How does a protein grip helices that display large aromatic rings right beside charged and polar side chains? Rings favor close nonpolar company, while charges need water or a partner. That was the problem posed by this winged helix-turn-helix domain-containing protein from Bacteroidales.

Here is the target: MVRLSINDKAYRIWQLLIDEKCMSVQGIAAHTYYEKEHVLLSLGWLIRENLVVLHDDDGVLLAELVTPISEKYY

And the starting nanobody: QVQLQESGGGLVQAGGSLRLSCAASGNTISNILMGWYRQAPGKEREFVAGIYKEGTFYADSVKGRFTISRDNAKNTVYLQMNSLKPEDTAVYYCAAYDPSLAENYWGQGTQVTVSS

Co-folded model of the target and the binder:
Amino acid sequence: MVRLSINDKAYRIWQLLIDEKCMSVQGIAAHTYYEKEHVLLSLGWLIRENLVVLHDDDGVLLAELVTPISEKYY
Amino acid sequence: QVQLQESGGGLVQAGGSLRLSCAASGNTISNILMGWYRQAPGKEREFVAGIYKEGTFYADSVKGRFTISRDNAKNTVYLQMNSLKPEDTAVYYCAAYDPSLAENYWGQGTQVTVSS
């Protein structure tokens, strides 16, 4: 099995959120087949780069794609 | 649907700079995830940098040295590579992901060789 770096996994999760806009951490893990720990690490990189935000919705972590201001008005 | 043509590769000494270009045709790139990957001999293809609208993301190994940008009017993506190292030697591929079609497209690759 080819092992992907955390950078590669983060990029694939960014691509997924471009499609889905918002997903639970569990949903991301189920879709990608990545271990939950690797999903969380990848999301940490995306958050640091201001590409994703996390929400805590009653104990469920949701990752949401950051929407540029220009897209919000159109 | 999207056709990608890379250019700008070549031989450069360590510490030098190169700018790669990826001209896209067949569709506009403004709403497409554009990126660069690279593959050194005997290694897996690895992510380098990506751009989607105003957002950019870089692999740790290139952050601070490489800059991805795009010019929507020219339908072109660039990778400015500064402070090049011998370990940056690879074939660099332009990649496009069109989320409206859920399709990936790849360029043919351009060789970058960094001599010490």

Every structure and binding outcome here was computed, and none was measured. Numbering is sequential along each chain, with no antibody scheme. Each mutant was made from the baseline, the best binder so far.

## Positions 50, 54 and 104

For Gly50Tyr, Glu54Ile and Asn104Leu, the predicted outcome was a large loss of affinity. Gly50 had grazed the target's Tyr11 and Trp14, Glu54 had rested on its Pro68, and Asn104 had brushed its Gln15. No reliable complex emerged, perhaps because tyrosine crowded those rings.

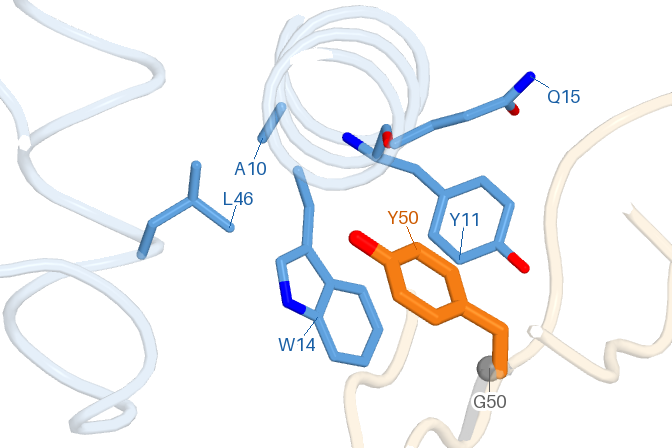
Gly50Tyr on the earlier pose near target Tyr11 and Trp14, with the old side chain gray, the new orange and target residues blue. Only one of the repeated predictions is pictured each time, with dashes for its possible hydrogen bonds; the text goes by what most predictions agree on, which may be fewer bonds.

## Position 33

Next came Leu33Ile, predicted to give a far looser binder. This CDR1 leucine had nestled against target Tyr11, Trp14, Gln15 and Ile18, and the mutant found no convincing fit. Isoleucine is similarly greasy but branches nearer the backbone, so shape probably mattered.

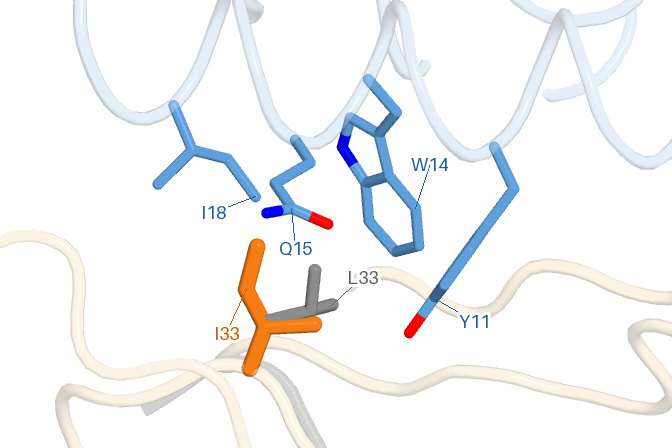
Leu33Ile on the earlier pose, with target Tyr11, Trp14, Gln15 and Ile18.

## Position 56

Bearing Thr56Tyr, the binder was expected to bind less strongly. Threonine had skimmed target Trp14, Glu49 and Leu51. Tyrosine grazed only Trp14, and binder Glu54 lost target Pro68, suggesting that the ring disturbed CDR2.

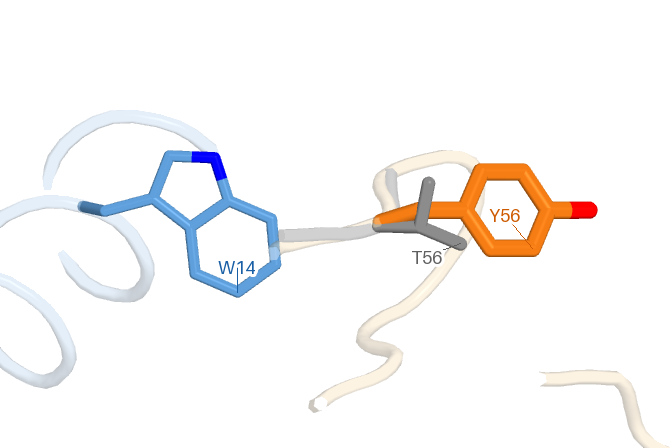
Thr56Tyr in the new pose, beside target Trp14.

## Positions 50, 51 and 97

With Gly50Gln, Ile51Leu and Tyr97Phe, predicted affinity fell sharply. Positions 50 and 51 had lightly touched target Trp14, while Tyr97 had lain against target Gln15 and Asp19, hydrogen-bonding to the latter. Added bulk or the missing hydroxyl could explain why no dependable complex formed.

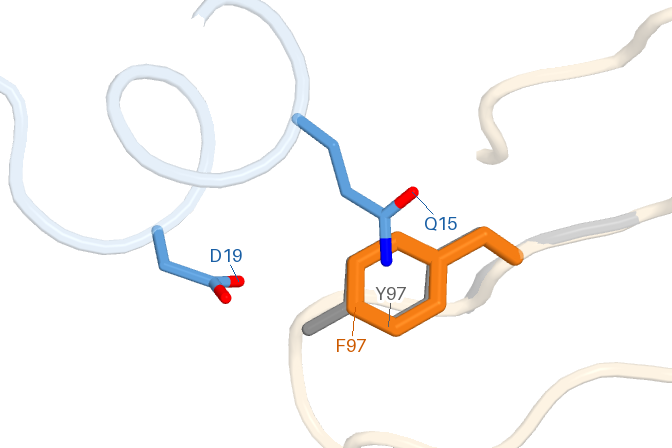
Tyr97Phe on the earlier pose, with target Gln15 and Asp19.

## Positions 31 and 101

Asn31Asp with Leu101Val gave a tighter predicted binder, which became the baseline. Neither position had held a steady contact, and Val101 still made none. Asp31 sat near target Glu71, a like charge that hardly explains a gain, though binder Glu54 acquired a possibly helpful hydrogen bond to target Ser70.

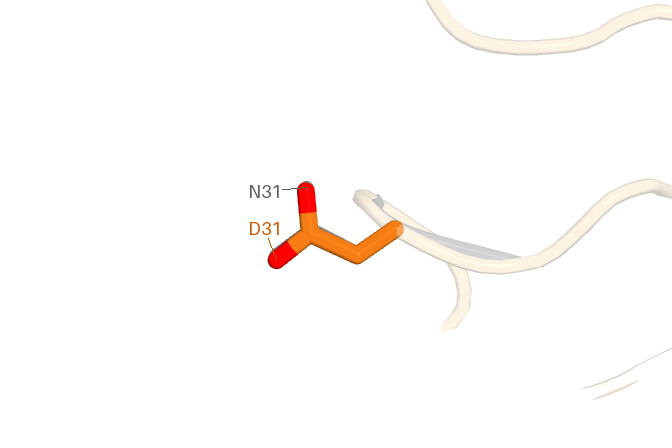
Asn31Asp, with no target residue close enough to draw.

## Positions 28, 31 and 101

Carrying Thr28Ser, Asp31Asn and Val101Arg, the binder was predicted to hold less strongly. None of the new side chains steadily touched the target, and the like-charge pairing with its Glu71 disappeared, so the contacts left this loss unexplained.

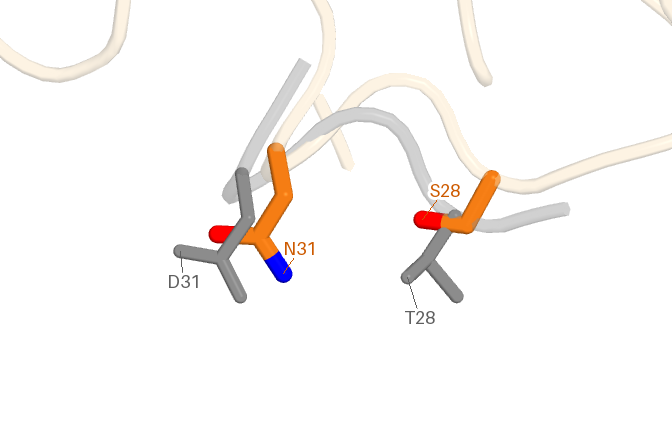
Asp31Asn and Thr28Ser, with no target residue in drawing range.

## Position 50

For Gly50Arg, the computed result was a large loss of affinity. Glycine's light touch on target Tyr11 and Trp14 gave way to no credible docking at all. This replacement came alone, strengthening the inference that those rings left little room.

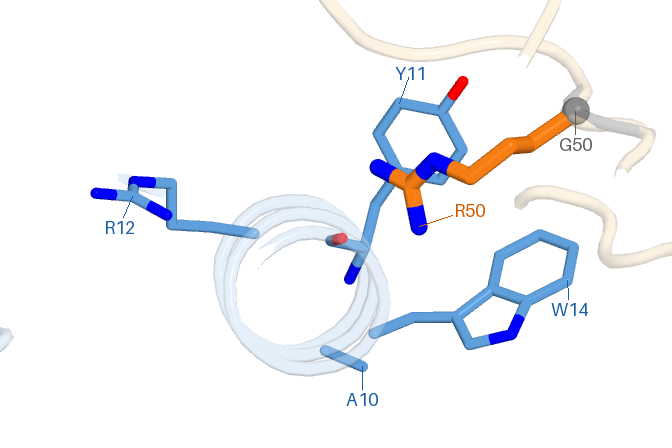
Gly50Arg on the earlier pose, near target Tyr11 and Trp14.

## Positions 33, 97 and 99

Leu33Tyr, Tyr97His and Pro99Glu made a much looser predicted binder, with no trustworthy placement. The original trio had covered the target helix from Tyr11 to Asp19, with Pro99 against target Ile18. Any of the three could have spoiled that fit.

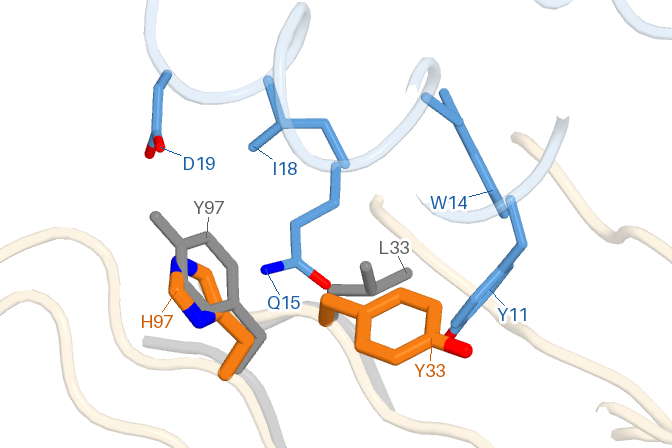
Leu33Tyr and Tyr97His on the earlier pose, with target Tyr11, Gln15 and Asp19.

## Positions 50, 97 and 99

With Gly50Ser, Tyr97His and Pro99Asn, the nanobody was expected to bind far less strongly. The old residues had met target Trp14, Asp19 and Ile18, respectively, among others. No reliable structure showed what the new ones did.

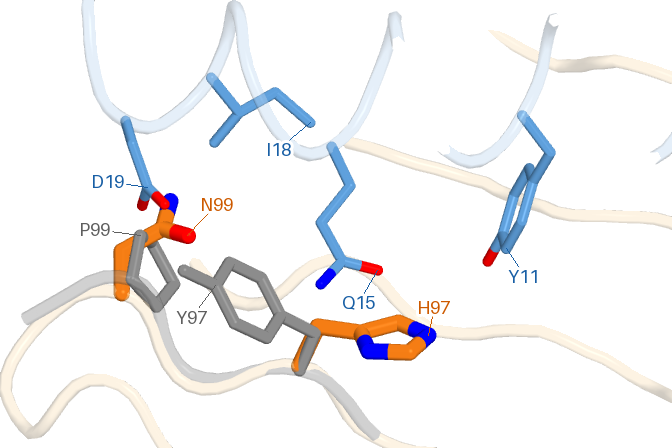
Pro99Asn and Tyr97His on the earlier pose, with target Gln15, Ile18 and Asp19.

## Positions 33, 35 and 58

The prediction for Leu33Asp, Gly35Arg and Tyr58Asn was a steep loss of affinity. Asp33 hydrogen-bonded to target Tyr11 and Gln15 but gave up Trp14 and Ile18. Arg35 pressed on the target's Tyr11, and Asn58 brushed its Asn7 and Trp45. The binder shifted and lost framework contacts, apparently more than the new bonds could repay.

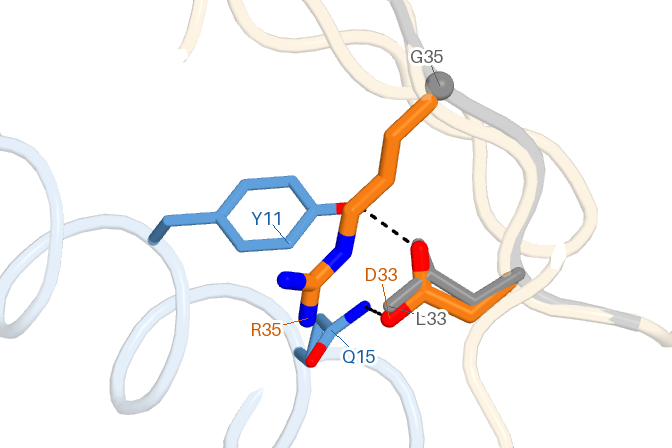
Leu33Asp and Gly35Arg in the new pose, with target Tyr11 and Gln15.

## Positions 54, 57 and 97

Glu54Tyr, Phe57Thr and Tyr97Asn produced a far looser binder in the model, with no settled complex. Phe57 had filled a target pocket including Tyr11, Trp14, Trp45 and Leu46. Threonine was probably too small, though hydrogen bonds to target Ser70 and Asp19 were also at stake.

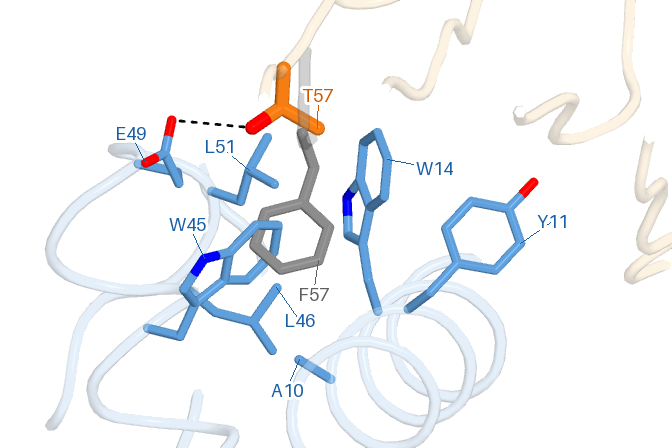
Phe57Thr among target Tyr11, Trp14, Trp45, Leu46 and Leu51.

## Positions 35, 52 and 54

Bearing Gly35Arg, Tyr52Thr and Glu54Asp, the binder was predicted to bind much more weakly and could not be placed reliably. Tyr52 had covered target Trp14 and Ile18. Losing that ring may have hurt, as may crowding target Tyr11 or shortening the reach toward its Ser70.

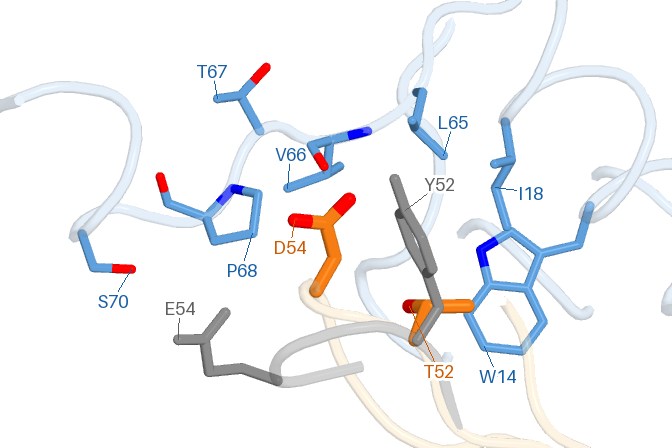
Glu54Asp and Tyr52Thr on the earlier pose, with target Trp14, Ile18, Pro68 and Ser70.

## Positions 33, 58 and 97

For Leu33Arg, Tyr58Met and Tyr97Gln, computed affinity dropped greatly. Arg33 traded leucine's nonpolar partners for a salt bridge to target Asp19, Gln97 lost tyrosine's hydrogen bond there, and Met58 grazed target Trp45. The binder moved, breaking Phe47's backbone hydrogen bond to target Asp8. The new charge pair apparently could not compensate.

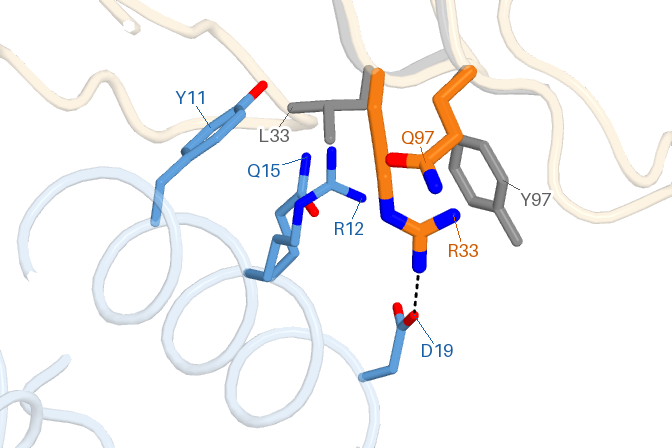
Leu33Arg and Tyr97Gln in the new pose, with target Tyr11, Gln15 and Asp19.

## Position 57

Phe57Trp alone gave a much looser predicted binder, without a convincing complex. Phenylalanine had sat snugly among the target's aromatic rings and leucines. With the earlier threonine mutant, this suggested a pocket particular about size.

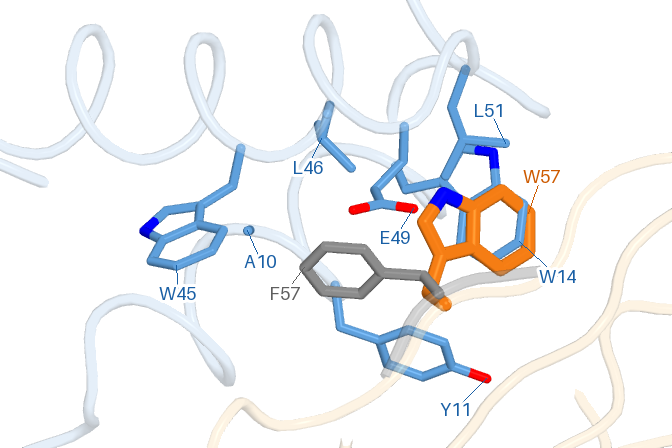
Phe57Trp on the earlier pose, among target Tyr11, Trp14, Trp45 and Leu46.

## Positions 33 and 50

Carrying Leu33Ile and Gly50Thr, the binder was expected to bind far less strongly. Both positions had faced target Tyr11 and Trp14, and no dependable fit remained. Leu33Ile had already been damaging alone, so threonine's share was unclear.

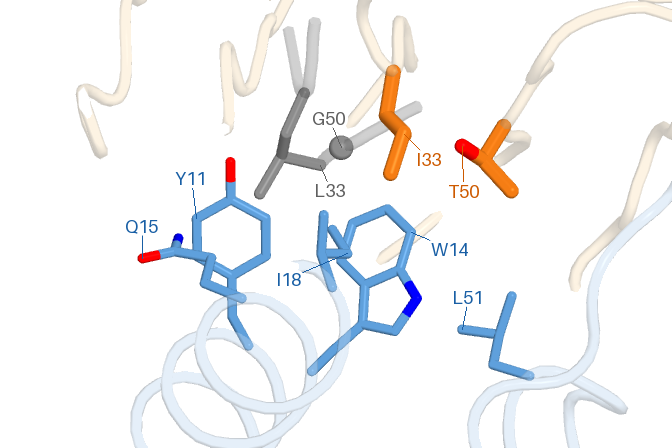
Leu33Ile and Gly50Thr with target Tyr11, Trp14, Gln15 and Ile18.

## Position 53

For Lys53His, the predicted outcome was a gain of affinity, and it joined the baseline. Histidine stayed against target Pro68 but exchanged lysine's salt bridge to target Glu71 for a hydrogen bond to Ser70. Binder Tyr52 also reached Pro68, and binder Glu54 leaned on target Ile69, hydrogen-bonding to its backbone. The shorter side chain may have let CDR2 settle closer.

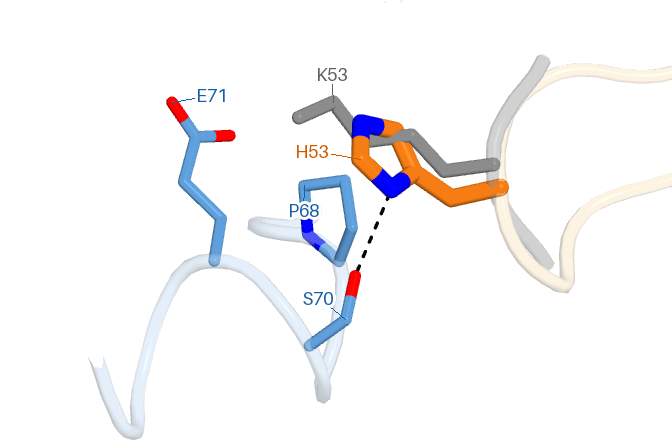
Lys53His with target Pro68, Ser70 and Glu71.

## Positions 32, 55 and 56

Ile32Met, Gly55Arg and Thr56Val made a tighter predicted binder, and all were carried forward. Where glycine had only skimmed target Trp14 and Leu51, Arg55 lay against both and hydrogen-bonded to the backbone of target Asn50. Position 32 still lacked steady contacts and 56 remained marginal, so arginine's long stem and polar tip seemed the likeliest cause, though never tested alone.

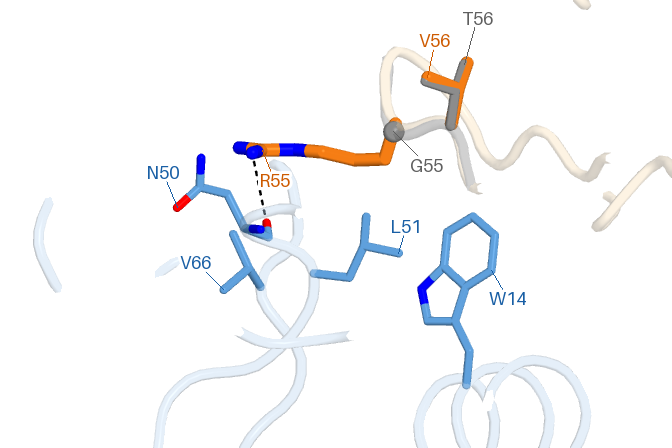
Gly55Arg and Thr56Val with target Trp14, Asn50, Leu51 and Val66.

## Positions 33, 52 and 97

With Leu33Val, Tyr52Phe and Tyr97Phe, the binder was modelled as binding far more weakly, with no reliable placement. These conservative replacements trimmed residues that had covered target Trp14 and Ile18 and removed the hydroxyl presumably bonded to its Asp19. Their effects could not be separated.

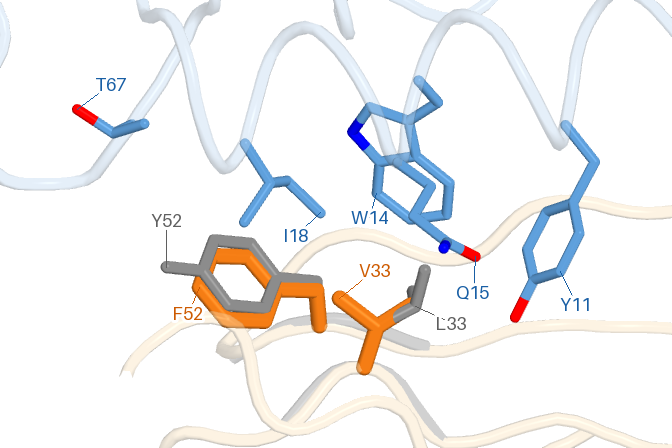
Leu33Val and Tyr52Phe on the earlier pose, with target Tyr11, Trp14 and Ile18.

## Position 99

For Pro99Trp, the prediction was a loss of affinity. Proline had rested on target Ile18, whereas tryptophan lay against target Asp19, probably a poorer partner for a large nonpolar ring.

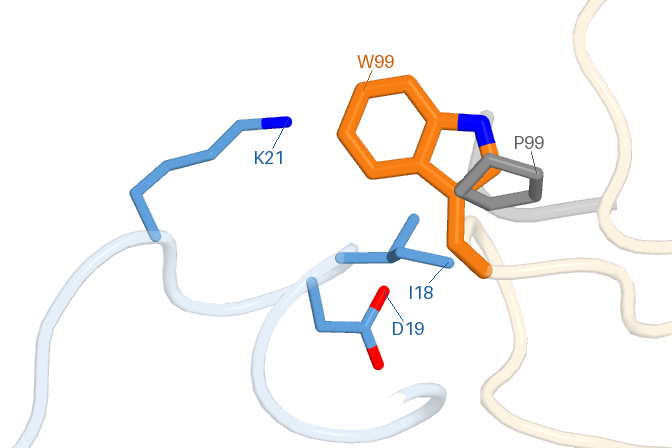
Pro99Trp with target Ile18, Asp19 and Lys21.

## What this target wanted

The best design carried Asn31Asp, Ile32Met, Lys53His, Gly55Arg, Thr56Val and Leu101Val. Its interface was confidently modelled, and it was predicted to bind far better than the start.

Its sequence was: QVQLQESGGGLVQAGGSLRLSCAASGNTISDMLMGWYRQAPGKEREFVAGIYHERVFYADSVKGRFTISRDNAKNTVYLQMNSLKPEDTAVYYCAAYDPSVAENYWGQGTQVTVSS

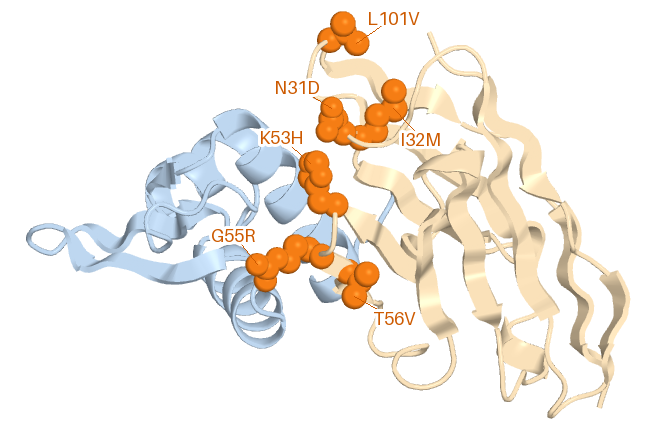
The final complex, with the target pale blue, the binder pale orange and side chains differing from the start as orange spheres.

The predictions favored a precisely shaped core around target Tyr11 and Trp14: leucine at binder position 33, phenylalanine at 57 and glycine at 50. Binder Pro99 suited target Ile18. Binder Tyr52 covered target Trp14 and Ile18, and Tyr97 bonded to target Asp19, though neither tyrosine was changed alone. Framework Tyr37, Phe47, Asp60 and Lys63 added contacts but went untested.

Predicted gains came at the rim, with histidine at 53 against target Pro68 and, less certainly, arginine at 55 against target Trp14 and Leu51. The predictions argued against bulk at 50, larger rings at 56, 57 or 99, and reshaping position 33, even where a charged replacement found a polar partner.